Designing an antibody Fv against archaeal translation initiation factor 5A

Target sequence: MGWQEAEVRELKVGRYMMVDETPCKIMEINLSKPGKHGEAKARIVAIGIFDNQKKSVVFPVKHKVKVPIIEKKNAQVLSVANNEAQLMDSETYETFVLPLEPDQIDKVKPGTEVSYWEAMGTRRIMLQN

Starting Fv: VH: QVQLVQSGAEVKKPGASVKVSCKASGYTFTDYLMHWVRQAPGQGLEWIGKIRPSSGSTHFNQKFEDRATLTVDRSTSTVYMELSSLRSEDTAVYYCAKPYGLAFAYWGQGTTVTVSS VL: DIQMTQSPSSLSASVGDRVTITCRTSGNIRGFLAWYQQKPGKAPKLLIYNADNLFDAVPSRFSGSGSGTDYTLTISSLQPEDFATYYCQHGTRSPPTFGGGTKVEIK

Backbone model:
């Protein structure tokens, strides 16, 4: 399975969690306790790893969430056309196509080896500067 | 312009080792794998292995796995190929090559290794 | 390992002839076939990649075709500088392998 269970109180900024079935990086955690008889709650701000969308959720600190398993892999660039790269995983030889972000277009060329991240069946090229 | 410059010819006896260098220039050295291919006299081409210069990670043709070693010096943009326990059938021209997709677009000039009694 | 079988192993041709060289593979390489030209004492020179894509600065008289396990290199009008040995190659799994070569000689 591509995730592990954790309680919200175990989460830390810079780590990962699932929000609405989307793998996200945790950017902020703010704790609060509503009144003397309320359970402590965490307000979490996170950004989707693959879509860059900001998400905000509130959970009790004992609430359980999914923590995605993120795989960091390498691929060889086979071709580039229409702002897409055809890639082959360096270990498995599986081929697939990923879109290039504007800052990747000049750096991703046929014959380069690039890093990509995979979580929950979604992939993204992750260039290191 | 992309250039791969290899070390000079070697004459070795059976059982010895040889170490061939390949110095790269004209591109970002750590962005591309470096491959090694050999060609025996009058024969076809045979892939030896590859190295990822950014990490030093290697992968070899099973035929050479117990005798071949690839290393890298990132400060000089140089890859080294060492082949041990040499036999007469290891007599060949050895090439380093830079990939383009799954093909090899740029080659070193070749290093002749002769193994004879 | 994927076996690469070229035919013919050699041929004689005249300047201006159309030359066709075939490469058959023992497994499907999904169109990821390269062709090389090699002259004596020199490293191979990439001509065609991905079956039919001409590499930079290669003359348009060279063309490639094929899919699956059957591939062809064609020289539409042979020139004096084209007398060489030609190799096919795949890299779709480890190890990458090359064909045995086709020597093109002047008649």
């Amino acid at each position: 399975m591509g995730w592990q269970e954790a309680e919200v109180r175990e989460l830390k900024v810079g780590r990962y969690m699932m929000v609405d079935e989307t793998p996200c990086k945790i950017m902020e955690i703010n704790l609060s306790k509503p009144g003397k008889h309320g359970e402590a709650k965490a307000r979490i701000v996170a950004i989707g790893i693959f879509d860059n969308q900001k998400k905000s959720v509130v959970f009790p600190v004992k609430h359980k969430v999914k923590v995605p398993i993120i795989e960091k892999k390498n691929a060889q660039v086979l071709s580039v056309a229409n702002n897409e790269a055809q890639l082959m995983d360096s270990e498995t030889y599986e081929t697939f196509v990923l879109p290039l972000e504007p800052d990747q277009i000049d750096k991703v060329k046929p014959g380069t080896e690039v890093s990509y991240w995979e979580a929950m069946g979604t992939r993204r090229i992750m260039l290191q500067n | 312009q992309v250039q791969l410059v290899q070390s000079g010819a070697e004459v070795k006896k059976p059982g010895a080792s040889v170490k061939v260098s390949c110095k790269a220039s004209g591109y970002t050295f750590t962005d591309y794998l470096m491959h090694w291919v050999r060609q025996a006299p009058g024969q076809g081409l045979e892939w030896i292995g590859k190295i990822r210069p950014s990490s030093g990670s290697t992968h070899f043709n099973q035929k050479f796995e117990d005798r071949a070693t690839l290393t890298v010096d990132r400060s000089t943009s140089t890859v080294y190929m060492e082949l041990s326990s040499l036999r007469s059938e290891d007599t060949a021209v050895y090439y380093c090559a830079k990939p383009y997709g799954l093909a090899f677009a740029y080659w070193g000039q070749g290093t002749t290794v002769t193994v004879s009694s | 390992d994927i076996q690469m079988t070229q035919s013919p192993s050699s041929l004689s041709a005249s300047v201006g002839d159309r030359v066709t060289i075939t490469c058959r593979t023992s497994g499907n390489i999904r169109g990821f076939l390269a062709w090389y030209q090699q002259k004596p004492g020199k490293a191979p020179k990439l001509l065609i990649y991905n079956a039919d894509n001409l590499f930079d600065a290669v003359p348009s008289r060279f063309s490639g075709s094929g899919s699956g396990t059957d591939y062809t290199l064609t020289i539409s009008s042979l020139q004096p500088e084209d007398f060489a040995t030609y190799y096919c190659q795949h890299g779709t799994r480890s190890p990458p392998t090359f064909g045995g070569g086709t020597k093109v000689e002047i008649k």

The site on initiation factor 5A consisted mostly of strands, contributing N74, Q76, V77, L78, M88, Y93, T95, G111, T112 and E113, with S90, K109 and P110 in loops. It offered a hydrophobic patch at L78 and M88, several polar groups, and a negative charge at E113. Binder residues are marked HC (heavy chain) or LC (light chain), and unmarked residues belong to the target. Numbering is sequential along each chain.

All structures were predicted, and the binding outcomes were computed from their interfaces rather than measured. Each mutant was made from the baseline, the best design up to that point.

1. HC Y32D and LC R30N replaced a CDR-H1 ring that lay against G111 and T112 and a CDR-L1 arginine that hydrogen-bonded to T95. The prediction: a worse binder. The mutant could not be placed reliably, so its contacts were unknown, and the edits were dropped. Both side chains became shorter and may have fallen short of their partners.

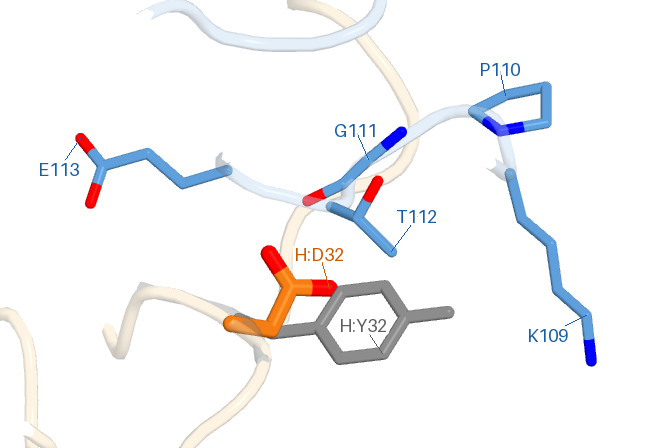
HC Y32D laid onto the baseline pose near G111 and T112, with the old side chain gray, the new one orange and target residues blue. Only one of the repeated predictions is pictured each time, with dashes for its possible hydrogen bonds; the text counts only contacts that most of the models share.

2. This mutant combined HC Y32F, HC L102F, LC R93L and LC S94T. HC Y32 had rested on G111 and T112, and HC L102 on L78 and M88. In CDR-L3, LC R93 had grazed Y93, to which LC S94 made a backbone hydrogen bond. Relative to the baseline, the edits made a poorer predicted binder and were discarded. No dependable pose emerged, though a rigid ring may have suited the hydrophobic patch less well than leucine.

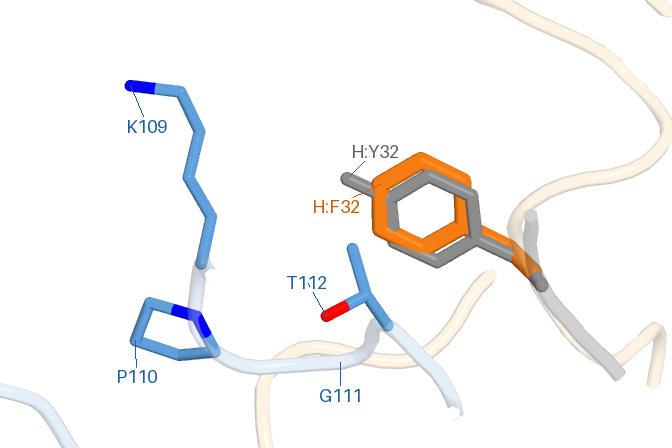
HC Y32F beside target residues K109 to T112.

3. HC Y32L, HC G101V, LC R30L and LC F32W came together. HC Y32 had contacted G111 and T112, while HC G101 skimmed V77, L78, P110 and G111. LC R30 had bonded to T95, and LC F32 had covered L78 and Q86. As a consequence of these edits, predicted binding worsened, and the baseline stayed. The geometry was uncertain, but valine and tryptophan may have crowded L78, and a leucine side chain could not supply arginine's hydrogen bond.

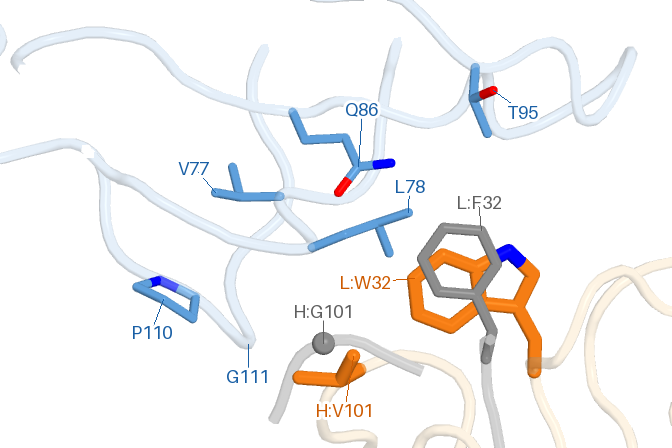
LC F32W and HC G101V among target residues V77, L78, Q86 and P110.

4. HC P99F changed a CDR-H3 proline that brushed G111, while LC R30K, LC F32L and LC S94G changed the partners of T95, of L78 and Q86, and of Y93, respectively. The model estimated that the set diminished binding, and it was not kept. With no trustworthy pose, no single edit could be blamed. Removing a proline and adding a glycine might have loosened both CDR3 loops.

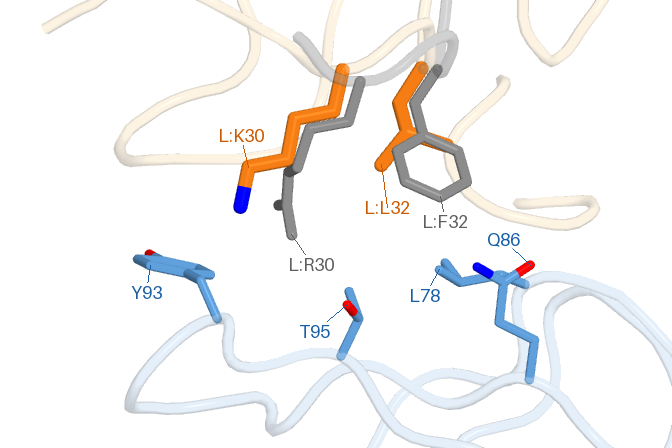
LC F32L and LC R30K with target residues L78, Q86, Y93 and T95.

5. LC T92Q lengthened a CDR-L3 residue that lightly touched M88 and Y93. The computed result: a worse binder, so threonine remained. The glutamine's contacts could not be established, but this lone edit suggested limited room for a long polar side chain beside the hydrophobic patch.

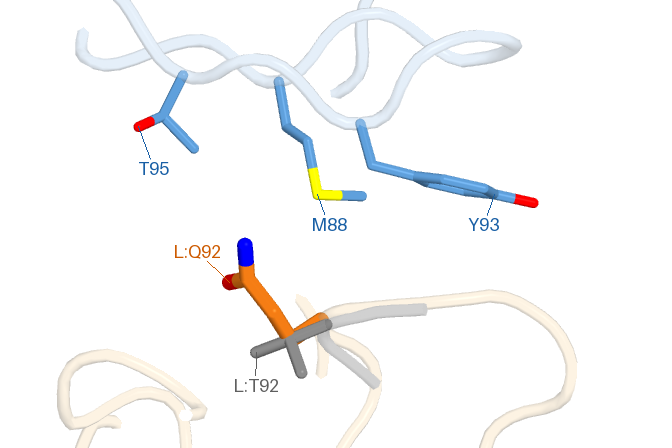
LC T92Q near target residues M88, Y93 and T95.

6. HC Y100Q replaced the CDR-H3 ring resting on P110. It came with LC N50I, at a CDR-L2 residue grazing L78, and with LC R93Y and LC S94L, at residues contacting Y93. Compared with the baseline, the mutant was modelled as a far poorer binder and set aside. Its placement was unresolved. Aromatic rings stack well on proline, so losing that pairing was one plausible cost.

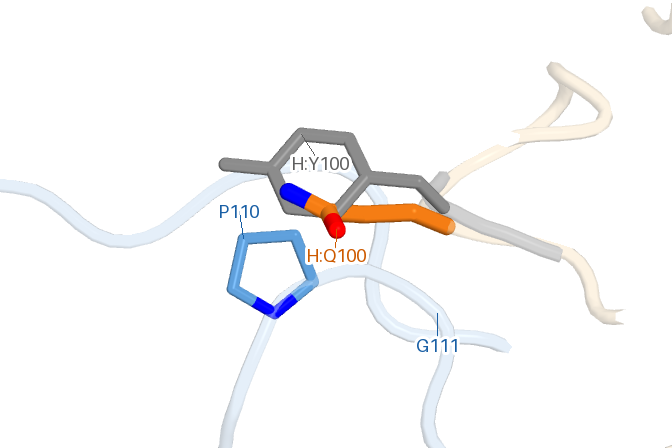
HC Y100Q laid onto the baseline pose beside target residues P110 and G111.

7. LC F32Y added a hydroxyl to the ring lying against L78 and Q86. With this edit, predicted binding held about level, and the baseline kept phenylalanine. The tyrosine still covered L78 and now hydrogen-bonded to Q86. That bond may only have repaid the cost of stripping water from the polar groups.

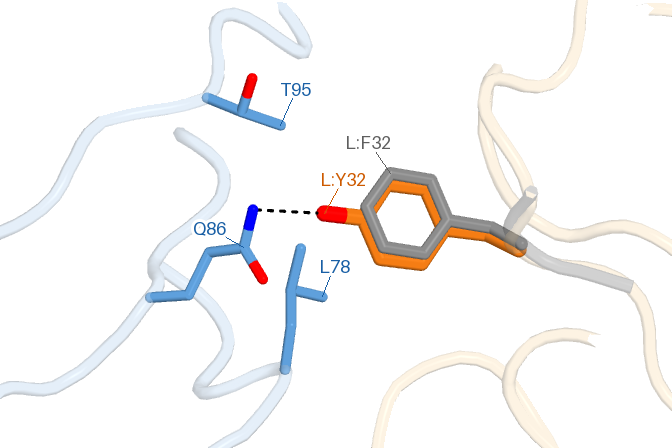
LC F32Y with target residues L78, Q86 and T95.

8. The edits were HC L33T, HC R52K, HC Y100R and LC S94R. HC L33 had leaned on Q76 and E113, and HC R52 in CDR-H2 had formed a salt bridge with E113. HC Y100 had met P110, and LC S94 had bonded to Y93. The model estimated that binding fell sharply, and the edits were rejected. No clear pose showed why. Lysine preserved the charge, but its shorter reach and the loss of neighboring leucine packing may have weakened the hold around E113.

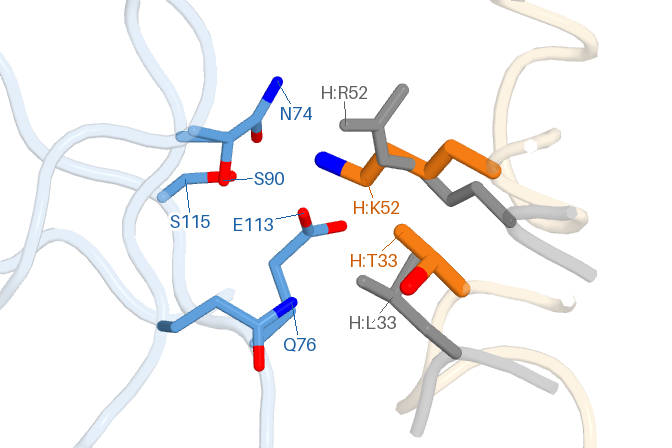
HC R52K and HC L33T near target residues N74, Q76 and E113.

9. LC F32L, now alone, replaced the ring on L78 and Q86 with a smaller aliphatic group. The prediction: a better binder, which became the baseline. Leucine kept the packing against L78 but not Q86, and LC R30 gained a hydrogen bond to the backbone of Y93. The smaller side chain perhaps let CDR-L1 settle differently. In mutant 4, the accompanying edits had apparently masked this benefit.

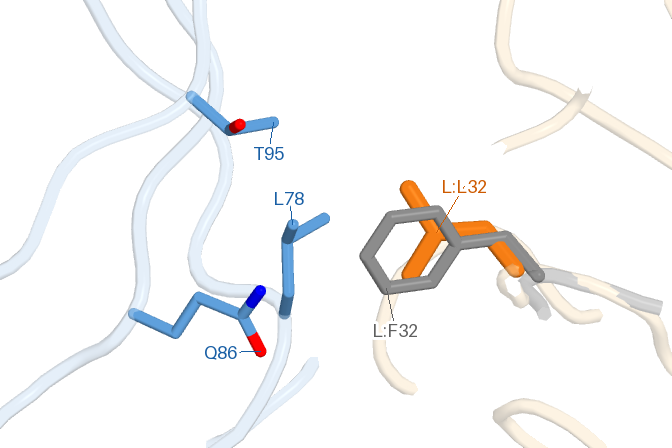
LC F32L with target residues L78, Q86 and T95.

10. HC R52N replaced the salt-bridge partner of E113, and HC G101T added a branched side chain where glycine had skirted V77, L78, P110 and G111. Relative to the new baseline, the pair made a far poorer predicted binder and was dropped. Contacts could not be assigned. Neutral asparagine could not form the salt bridge, and threonine may have been too bulky, so either edit could have contributed.

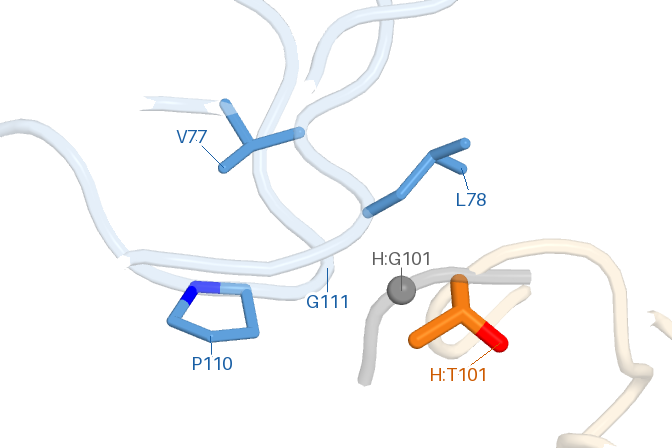
HC G101T among target residues V77, L78, P110 and G111.

11. This mutant carried HC Y32K, HC P99N, LC T92S and LC S94Y. Both HC residues had pressed on G111, with HC Y32 also meeting T112. LC T92 had brushed M88 and Y93, and LC S94 had bonded to Y93. Under these edits, computed binding worsened greatly, leaving the baseline unchanged. The pose was unreliable, but swapping two rings for flexible polar side chains may have spoiled the fit over G111.

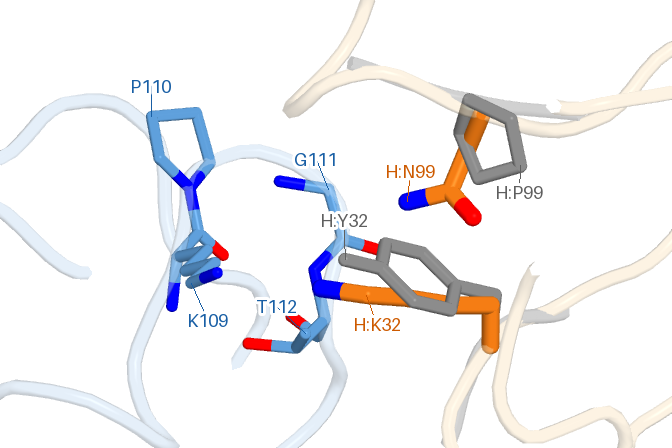
HC Y32K and HC P99N laid onto the baseline pose by target residues K109 to T112.

12. HC L33I altered a leucine that now only grazed Q76 and E113, and HC Y100T removed the ring on P110. The model estimated that the pair reduced binding, and neither edit was retained. Isoleucine packed against Q76 and E113, whereas threonine scarcely reached P110 and G111. The lost aromatic contact probably outweighed any gain from isoleucine.

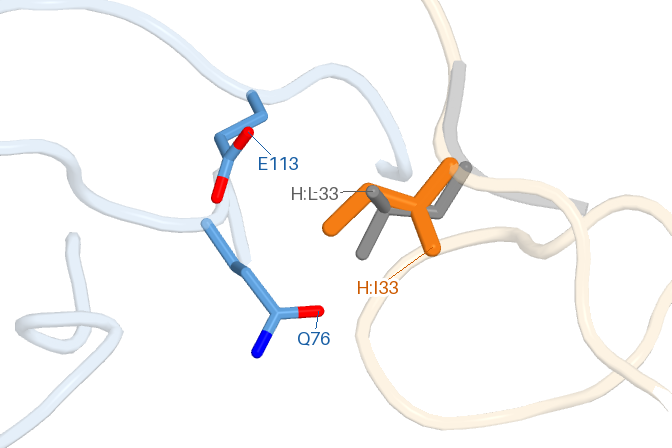
HC L33I beside target residues Q76 and E113.

13. HC G101A added a methyl group where glycine had skimmed V77, L78, P110 and G111, and LC T92A trimmed a residue brushing M88 and Y93. The computed result: a far better binder, and the new baseline. HC A101 packed against L78, while LC A92 kept the same light contacts. Elsewhere, HC Y32 gained a hydrogen bond to T112, HC L33 settled against Q76, and HC R52 against N74. The methyl plausibly filled a small gap, although neither edit was tested alone.

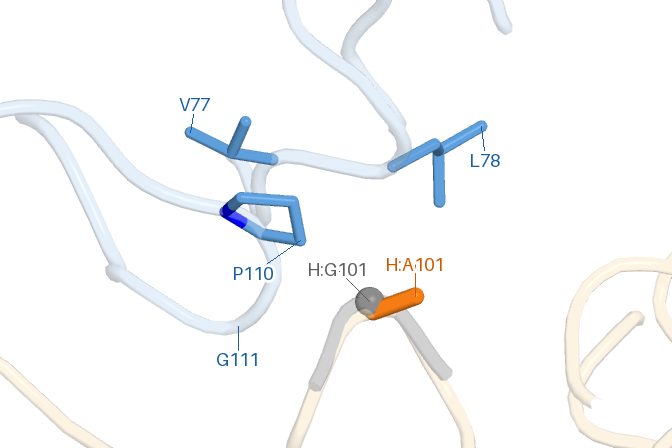
HC G101A among target residues V77, L78, P110 and G111.

14. HC D31S, HC T58A, LC D52N and LC R93G were made together. HC D31 had shared a backbone-to-backbone hydrogen bond with E113, LC R93 had grazed Y93, and the other two had no steady target contact. Relative to the baseline, the edits made a better predicted binder, and all were kept. Their contacts were unchanged and did not explain the gain. Removing a negative charge near E113 was one possible contribution.

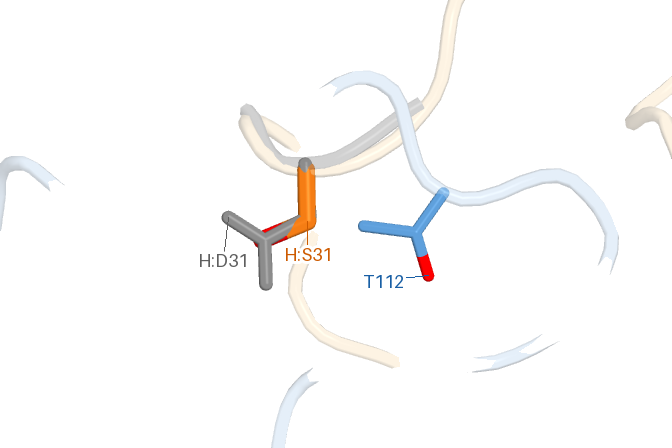
HC D31S near target residue T112.

Mutant 14 was the best design overall and was predicted to bind far better than the start. It carried HC D31S, HC T58A, HC G101A, LC F32L, LC D52N, LC T92A and LC R93G.

Final Fv: VH: QVQLVQSGAEVKKPGASVKVSCKASGYTFTSYLMHWVRQAPGQGLEWIGKIRPSSGSAHFNQKFEDRATLTVDRSTSTVYMELSSLRSEDTAVYYCAKPYALAFAYWGQGTTVTVSS VL: DIQMTQSPSSLSASVGDRVTITCRTSGNIRGLLAWYQQKPGKAPKLLIYNANNLFDAVPSRFSGSGSGTDYTLTISSLQPEDFATYYCQHGAGSPPTFGGGTKVEIK

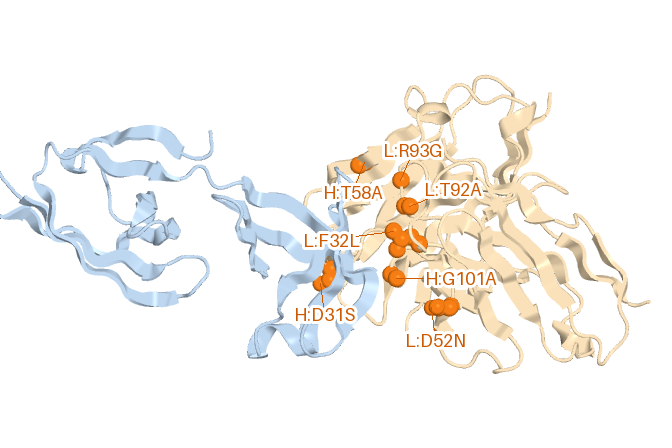
The final complex, with the target pale blue, the binder pale orange and side chains that differ from the start as orange spheres.

The predictions favored modest aliphatic side chains around L78 and M88: alanine at HC 101 and leucine at HC 102 and LC 32. They also favored tyrosines at HC 32 and HC 100 over P110 to T112, and arginine at HC 52 paired with E113, with a hydrophobic residue at HC 33 alongside. HC S31, LC R30 and LC N50 hydrogen-bonded to the target backbone at E113, Y93 and L78, respectively, and LC S94 rested on Y93.

The clearest thing to avoid was a long polar residue such as glutamine at LC 92. The predictions also disfavored branched side chains at HC 101, removal of either HC tyrosine ring, and replacement of HC R52, although these warnings rested on combined edits.